The target is an HTH arsR-type domain-containing protein from bacteria.

Target sequence: MITDSEMDGVFQALAHATRREILDHLRDEPGIPVGQLAKKFDVSRIAVMAHLSVLERANLIVSEKDGRTRKLYLNAVPIQQIHQRWTDSFSEHFASRVTTLKQAAEQAAKQGE

Starting nanobody, numbered sequentially along the chain: EVQLVESGGGLVQPGGSLRLSCAASGRTSDISLMAWFRQAPGQEREFVAGISWVFEIPLYADSVRGRFTNSRDNSKNTLYLQMNSLRAEDTAVYYCAAFSRVSPDGDSPTDLFNYWGQGTLVTVSS

The predicted pose of the binder on its target:
């Protein structure tokens, strides 16, 4: 179960476009070496390393040392835990209410034509 | 709060060697990256060398690759810069810098780093 402190860390880590792009690449290329990942970005390699360390602290990535290189993997578990906290029960309930509100809005638009 | 203290600067002849130290103290558990920058008179501060604490990956500017080696002393939270084959062009004030994972908003090397030392002068002269 994700704690409030861990959840805050995940939101803070995700609140940067470069870090989200890093996660996109890790989703698409699991195990990409750090050096190869860094080449995909227009920012300095040291800035990429800093972003990676923020993601690592938030448990959004894991790394594996392989000789001189370090391979990176996306860890989606914290994201799934955040999703589950408000969406398993809330999603079922909220989806029903959103569907009802959507139907009412669609009826109102048709009547106002 | 992190404090950085550099030492080891001085006067050295071309071709000589010098070892810089940067001791980090305070809230060092969130430091994930430390680096050396240098600034010659009339020039902008430039990246020299860095190392990730988290991933243990050393980084070097092209101008110093092969001549400078950074390393870290895990027991002391100290970053070292071994400078060999020194040239007149290496004359500068050398700054230690640290990146804390709790303040991660910069994308440029200089703006990225939250904490800076006072600098130590290295002069390479005959």
């Amino acid at each position: 179960m994700i704690t409030d402190s861990e959840m805050d860390g995940v939101f803070q880590a995700l609140a940067h476009a470069t870090r989200r792009e890093i996660l996109d690449h890790l989703r698409d290329e699991p195990g990409i070496p750090v050096g190869q990942l860094a080449k995909k970005f227009d920012v300095s390699r040291i800035a990429v390393m800093a972003h990676l360390s923020v993601l690592e602290r938030a448990n959004l990535i894991v790394s594996e040392k392989d000789g001189r290189t370090r391979k990176l993997y996306l860890n989606a578990v914290p994201i799934q835990q955040i999703h589950q906290r408000w969406t398993d029960s809330f999603s079922e309930h909220f989806a029903s209410r959103v569907t009802t509100l959507k139907q009412a809005a669609e009826q109102a638009a048709k009547q106002g034509e | 709060e992190v404090q950085l203290v550099e030492s080891g600067g001085g006067l050295v002849q071309p071709g000589g060697s010098l070892r810089l130290s940067c001791a980090a103290s305070g809230r060092t558990s969130d430091i994930s990256l430390m680096a050396w920058f240098r600034q010659a008179p009339g020039q902008e501060r430039e990246f020299v060398a860095g190392i990730s604490w988290v991933f243990e990956i050393p980084l070097y500017a092209d101008s110093v690759r092969g001549r400078f080696t950074n390393s870290r002393d895990n027991s002391k939270n100290t970053l070292y810069l071994q400078m060999n084959s020194l040239r007149a062009e290496d004359t500068a004030v050398y700054y230690c810098a640290a990146f804390s994972r709790v303040s991660p908003d910069g994308d440029s090397p200089t703006d990225l780093f939250n904490y800076w030392g006072q600098g130590t002068l290295v002069t390479v002269s005959s």

All structures and outcomes described here are computed predictions, not laboratory measurements.

The first variant carries L59K and V102L. Binder Leu59 rests against target Arg45 and Ile46, while binder Val102 grazes target Arg57. Predicted affinity decreases sharply. No reliable pose emerges, possibly because lysine brings a positive charge beside target Arg45.

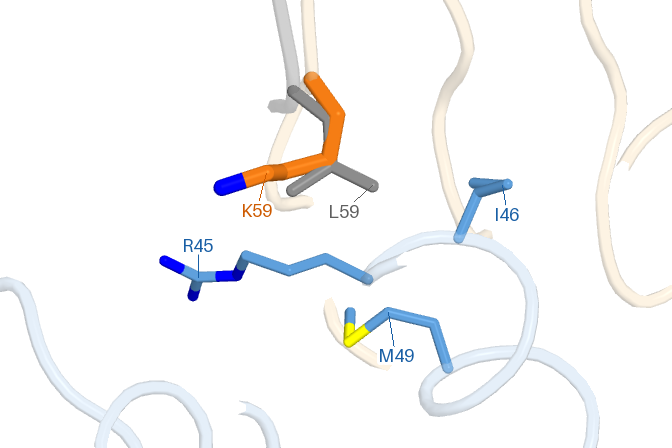
L59K beside target Arg45, Ile46 and Met49, with the old side chain gray, the new one orange and target residues blue. Throughout, dashed lines are the polar contacts of just the one model drawn; the discussion ignores those that don't recur across predictions.

V102T and L112I alter the starting design's CDR3, where Val102 grazes target Arg57 and Leu112 contacts target Ala47 and Ala50. Predicted affinity increases, making this variant the incumbent, the best design so far. Ile112 meets target Ile46 and Ala47, and Thr102 brushes target Gln12, Arg19 and Val54. Binder Pro104 gains contact with target Ala50 and His51, suggesting a better-seated loop.

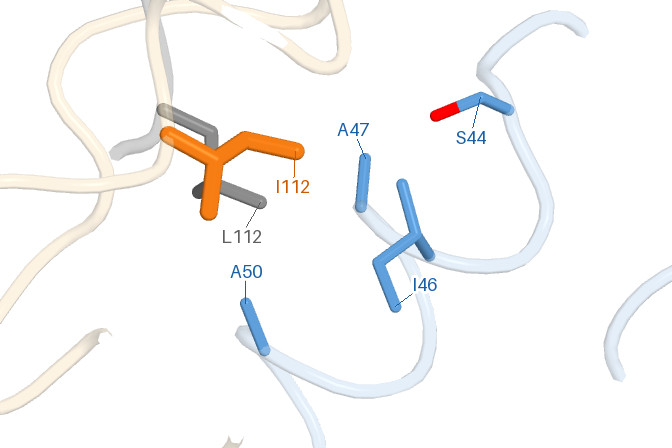
L112I with target Ile46, Ala47 and Ala50.

The next variant combines V54Y, E56D, L59Q and F99M. The original residues respectively touch target Glu56, Arg70 (faintly), Arg45 with Ile46, and Ala50 with Val54. The set is expected to reduce affinity. Tyr54 and Gln59 hydrogen-bond to target Arg57 and Arg45, but this may not repay the nonpolar contacts lost at target Ile46 and Val54.

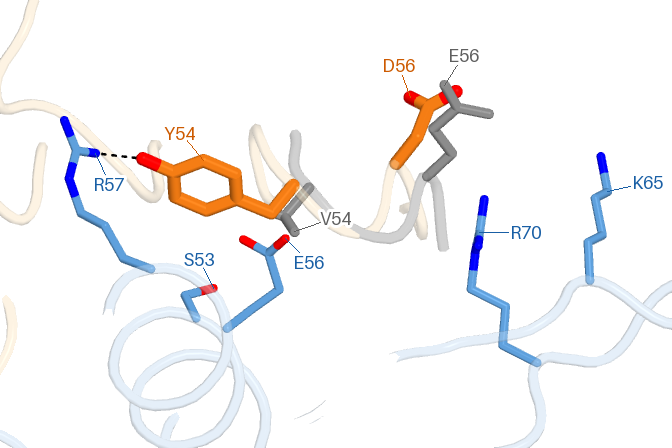
V54Y and E56D near target Glu56, Arg57 and Arg70.

D30Y and S103W replace a salt-bridge partner of target Arg57 and a hydrogen-bond partner of target Arg19. Predicted affinity decreases. Tyr30 only skims target Arg57 and Trp103 leans on target Gln12, apparently poor substitutes for the polar bonds.

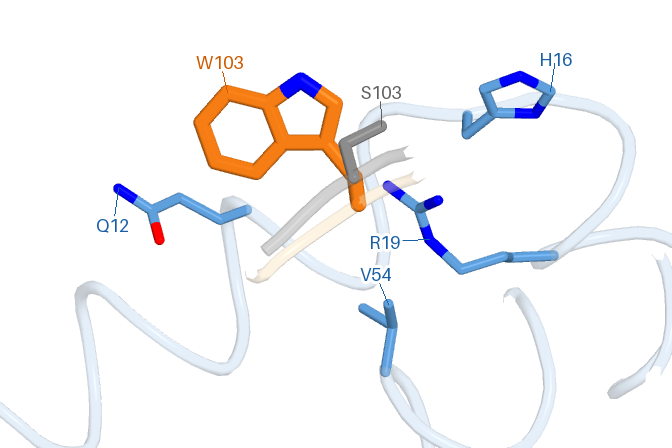
S103W near target Gln12, His16 and Arg19.

L33W, S100K, R101S and P104S come together. Binder Leu33 contacts target Ile46 and Ala50, Ser100 has no steady partner, Arg101 grazes target Val54, and Pro104 covers target Ala50 and His51. The result is a decrease in predicted affinity. Trp33 reaches target Met49 and Ser53, Ser101 meets target Ser53 and Arg57, and Ser104 makes a backbone hydrogen bond with target Arg19. Reduced packing around target Ala50 may outweigh these gains.

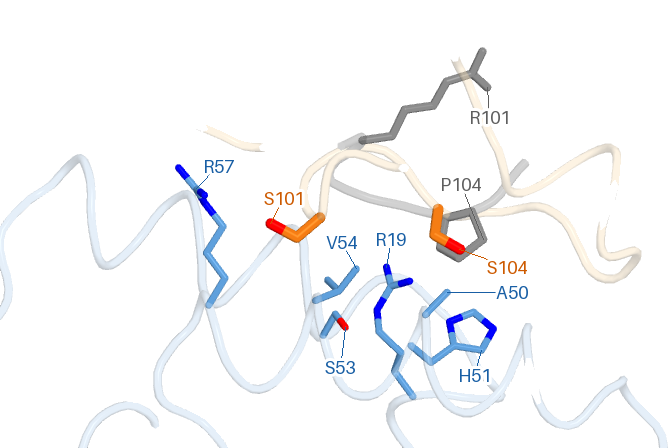
P104S and R101S with target Arg19, Ala50 and Arg57.

L59Q and S103H change the leucine lying against target Arg45 and Ile46 and the serine bonded to target Arg19. The pair is expected to reduce affinity. Gln59 hydrogen-bonds to target Arg45 but leaves Ile46, and binder His103 finds no lasting partner. The lost hydrophobic contact is a plausible cost.

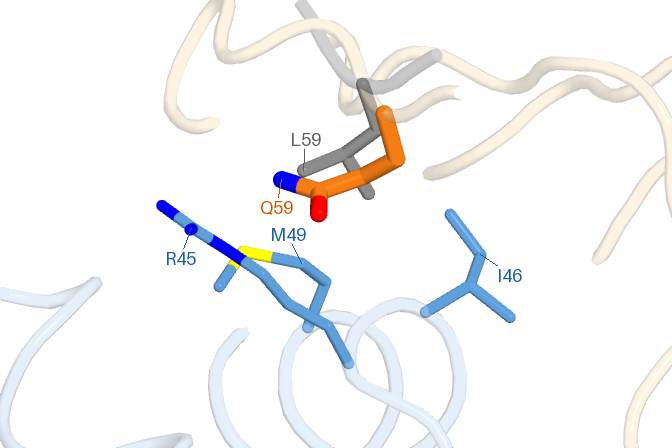
L59Q beside target Arg45, Ile46 and Met49.

Another variant joins F55N, L59I, P104G and F113Y. Binder Phe55 spans target Met49, Leu52, Glu56, Ile61, Ser63 and Arg70. Binder Leu59 and Phe113 share target Ile46, and Pro104 covers target Ala50 and His51. Predicted affinity decreases steeply, and the binder cannot be placed reliably. Removing the broadly engaged aromatic ring is a likely contributor, though it is not tested alone.

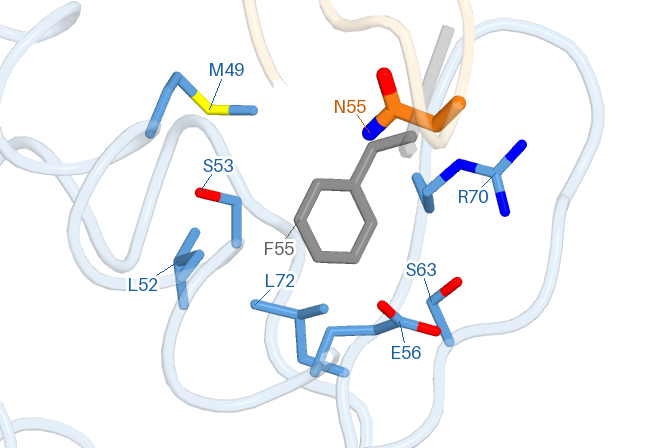
F55N, laid onto the earlier design's pose, near target Met49, Leu52 and Arg70.

S32E, L33Y, S52Y and F55Q affect CDR1 and CDR2. Ser32 hydrogen-bonds to target Ser53, Leu33 contacts target Ile46 and Ala50, Ser52 skims target Met49, and Phe55 occupies the patch around target Leu52. These mutations are expected to reduce affinity greatly. No dependable pose results, perhaps because the phenyl ring is lost while two tyrosines crowd the target helix.

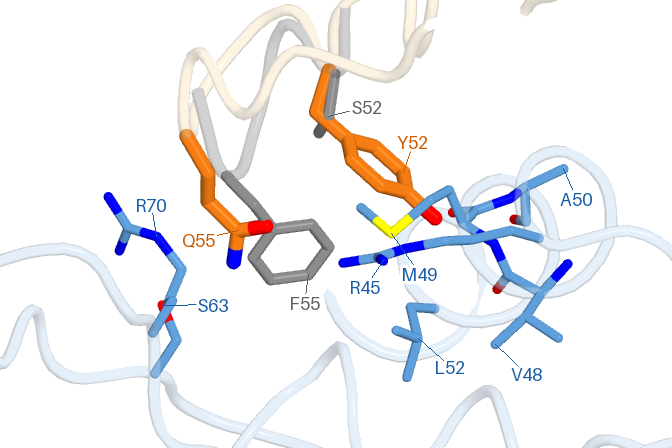
F55Q and S52Y, laid onto the earlier design's pose, near target Met49, Leu52 and Arg70.

D30S, L33I, P104M and G106T follow. Binder Asp30 pairs with target Arg57, Leu33 and Pro104 both touch target Ala50, and Gly106 has no stable contact. Predicted affinity increases, and all four mutations carry forward. Met104 spreads over target Ala47, Ala50 and His51 and adds a backbone hydrogen bond with Arg19. Binder Ile33 meets target Met49 and Ala50, while Ser30 and Ser100 form backbone hydrogen bonds with target Arg57. Fuller coverage of the helix may explain the gain.

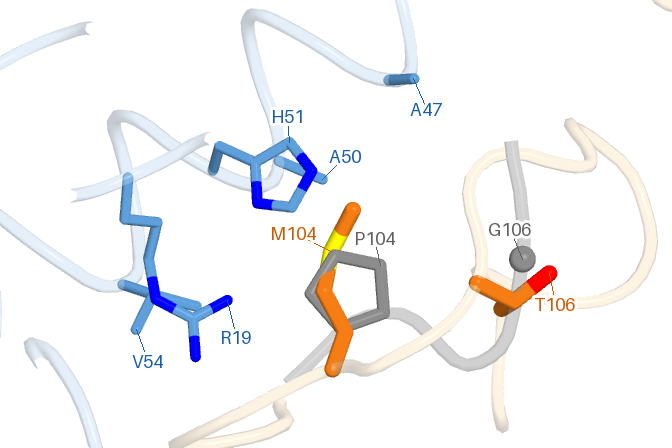
P104M and G106T with target Arg19, Ala47, Ala50 and His51.

I57L and F113M replace an isoleucine touching target Val34, Met49 and Arg70 and a phenylalanine touching target Ile46. A large decrease in predicted affinity follows. Met113 keeps its partner, but Leu57 loses all three and merely brushes target Arg68, suggesting that side-chain branching matters here.

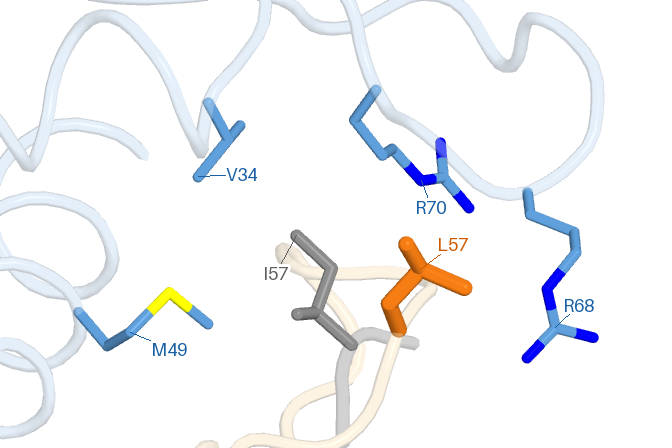
I57L among target Val34, Met49, Arg68 and Arg70.

V54T and E56D alter CDR2, where binder Val54 contacts target Glu56 and binder Glu56 forms salt bridges with target Lys65 and Arg70. Predicted affinity is essentially unchanged, so the incumbent stays. Threonine, similar in shape to valine, keeps the contact. The shorter aspartate hardly reaches its partners, implying that those bridges contribute little.

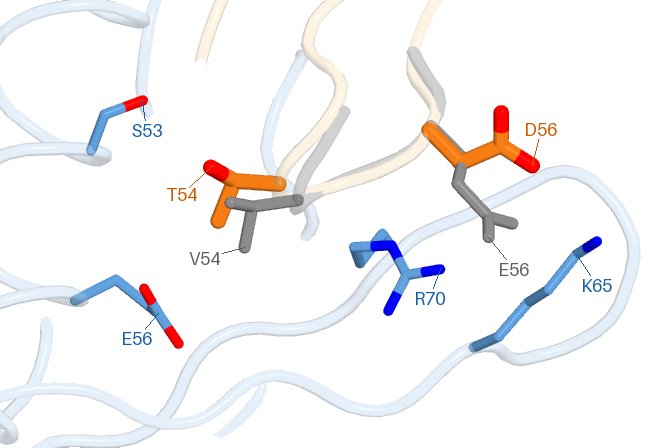
V54T and E56D near target Glu56, Lys65 and Arg70.

I33V shortens the residue against target Met49 and Ala50, while V54F enlarges the one against target Glu56. Together they are expected to reduce affinity substantially. Val33 loses target Ala50, and Phe54 gains no new partner, so looser packing and unproductive bulk may both contribute.

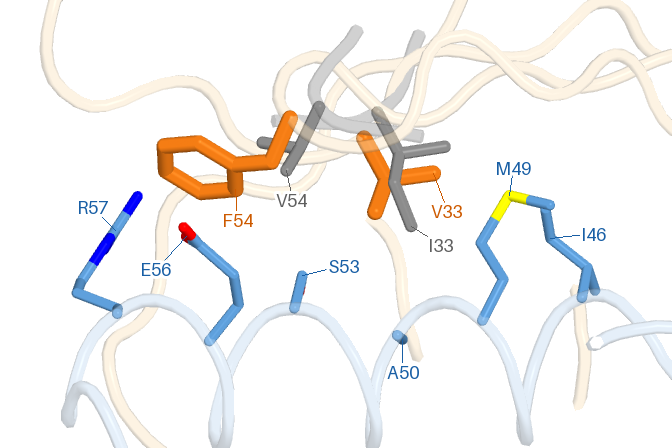
I33V and V54F with target Met49, Ala50 and Glu56.

R101D and I112L change a residue with a backbone hydrogen bond to target Arg57 and one touching target Ala47. Predicted affinity decreases markedly. Asp101 forms a salt bridge with target Arg57 and Leu112 regains target Ala50, but binder Ser103 and Met104 both lose hydrogen bonds to target Arg19. The new charge pair may come at the expense of CDR3's overall fit.

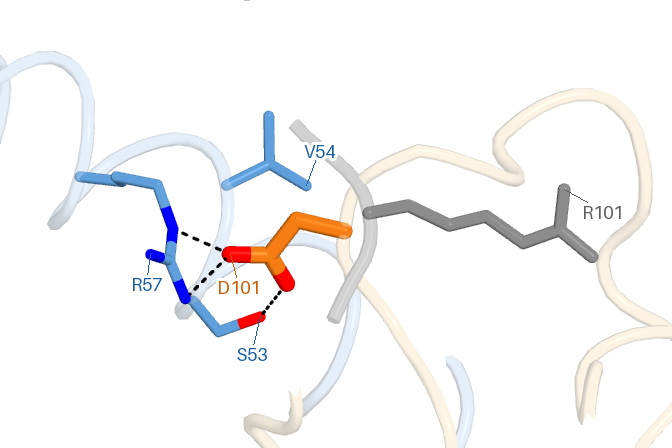
R101D beside target Ser53, Val54 and Arg57.

S32D and S100T replace two serines, the first grazing target Ser53 and Arg57, the second making a backbone hydrogen bond with that arginine. This variant is expected to enhance affinity and becomes the incumbent. Asp32 settles against both target residues and forms a salt bridge with Arg57. Binder Thr100 disengages, while Ser29 gains a backbone hydrogen bond with the arginine. CDR1 seems well placed to supply the complementary charge.

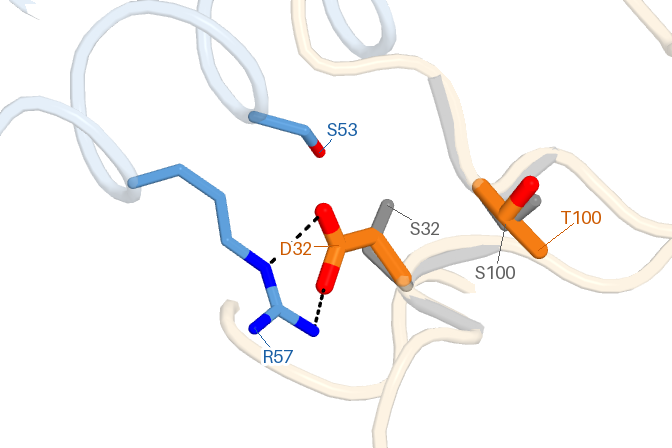
S32D and S100T with target Ser53 and Arg57.

D32A, V54I, I57E and M104I are then combined. The outgoing residues respectively engage target Ser53 with Arg57, Glu56, Val34 with Met49, and Arg19 with Ala50 and His51. Predicted affinity decreases. Ile54 and Ile104 preserve their contacts, but Ala32 cannot form the salt bridge, and Glu57 trades target Val34 for a bridge to Arg45. That new pairing probably fails to offset the losses.

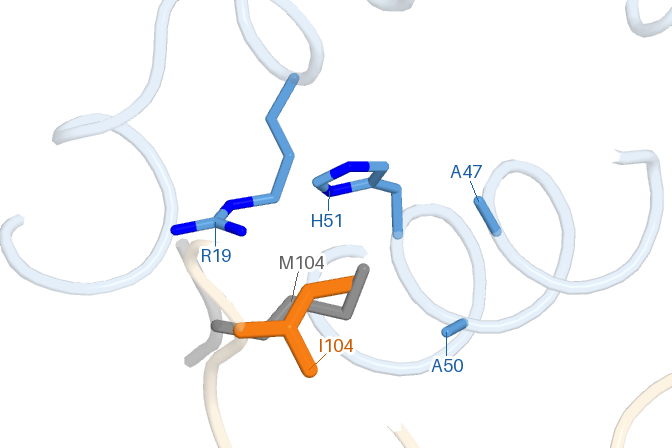
M104I near target Arg19, Ala50 and His51.

L59Y and S103R enlarge a residue lying on target Arg45, Ile46 and Met49 and another skimming target Gln12, Arg19 and Val54. The variant is expected to reduce affinity strongly. Tyr59 loses target Ile46, and Arg103 makes no steady contact. The ring may fit poorly, and target Arg19 may repel the added charge.

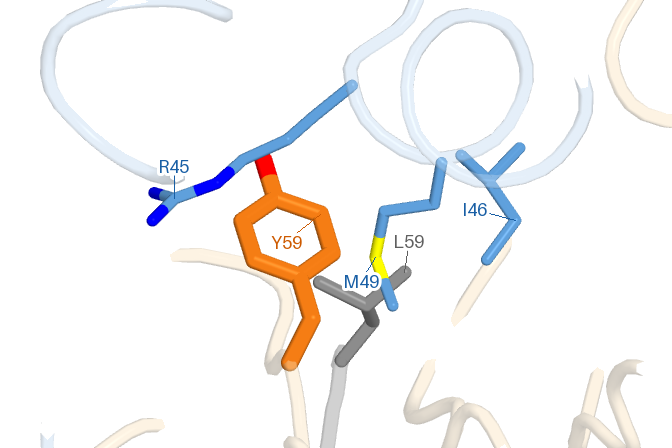
L59Y beside target Arg45, Ile46 and Met49.

M104I and D107Y modify CDR3. Met104 engages target Arg19, Ala50 and His51, while Asp107 touches target Val43 and Ala47 and hydrogen-bonds to His51. Predicted affinity decreases sharply. Tyr107 bonds to target Thr18 instead, and Ile104 lacks the backbone bond with target Arg19. Because Ile104 keeps that bond in an earlier variant, the bulky tyrosine may be displacing the loop.

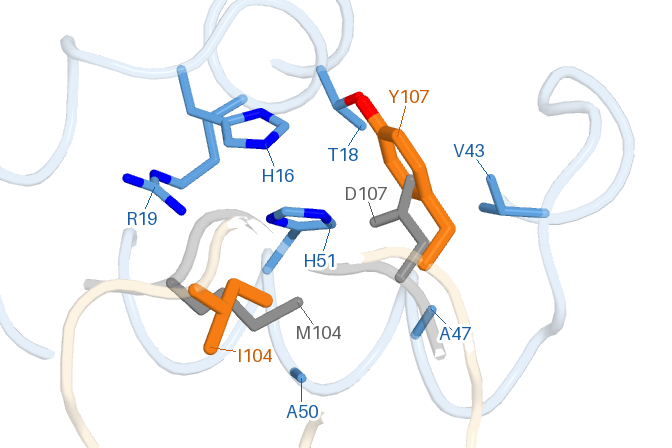
M104I and D107Y with target Thr18, Arg19, Val43 and His51.

The best design overall carries D30S, S32D, L33I, S100T, V102T, P104M, G106T and L112I. Its interface is modelled with confidence, and its predicted affinity is far higher than that of the starting nanobody.

Final sequence: EVQLVESGGGLVQPGGSLRLSCAASGRTSSIDIMAWFRQAPGQEREFVAGISWVFEIPLYADSVRGRFTNSRDNSKNTLYLQMNSLRAEDTAVYYCAAFTRTSMDTDSPTDIFNYWGQGTLVTVSS

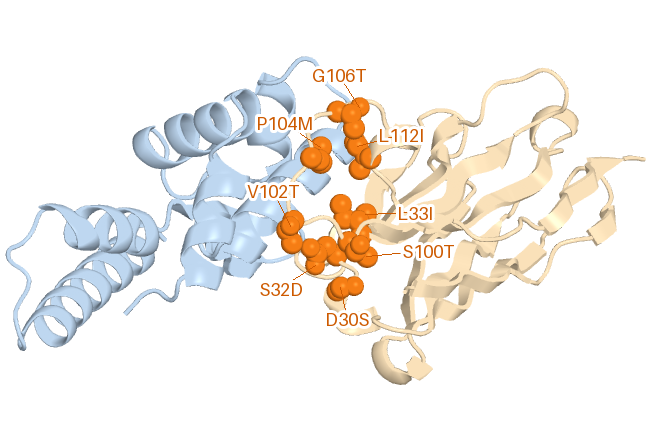
The final complex, with the target pale blue, the binder pale orange and side chains that differ from the start as orange spheres.

The predictions favor close-fitting nonpolar side chains along the target helix bearing Ile46, Ala47, Met49 and Ala50, although no mutation is tested alone. On the binder, these are Ile33, Ile57, Leu59, Phe99, Met104, Ile112 and Phe113, with aromatic Phe55 spanning the helix and neighboring strands. The favored polar contacts are an acidic residue at binder position 32 facing target Arg57, Asp107 facing target His51, and a backbone hydrogen bond between position 104 and target Arg19. Binder positions 54 and 56 tolerate the conservative change to threonine and aspartate. The predictions disfavor polar replacements at binder positions 55, 57 and 59, aromatic bulk at 33, 54, 59, 103 and 107, and new salt bridges that sacrifice existing packing or hydrogen bonds.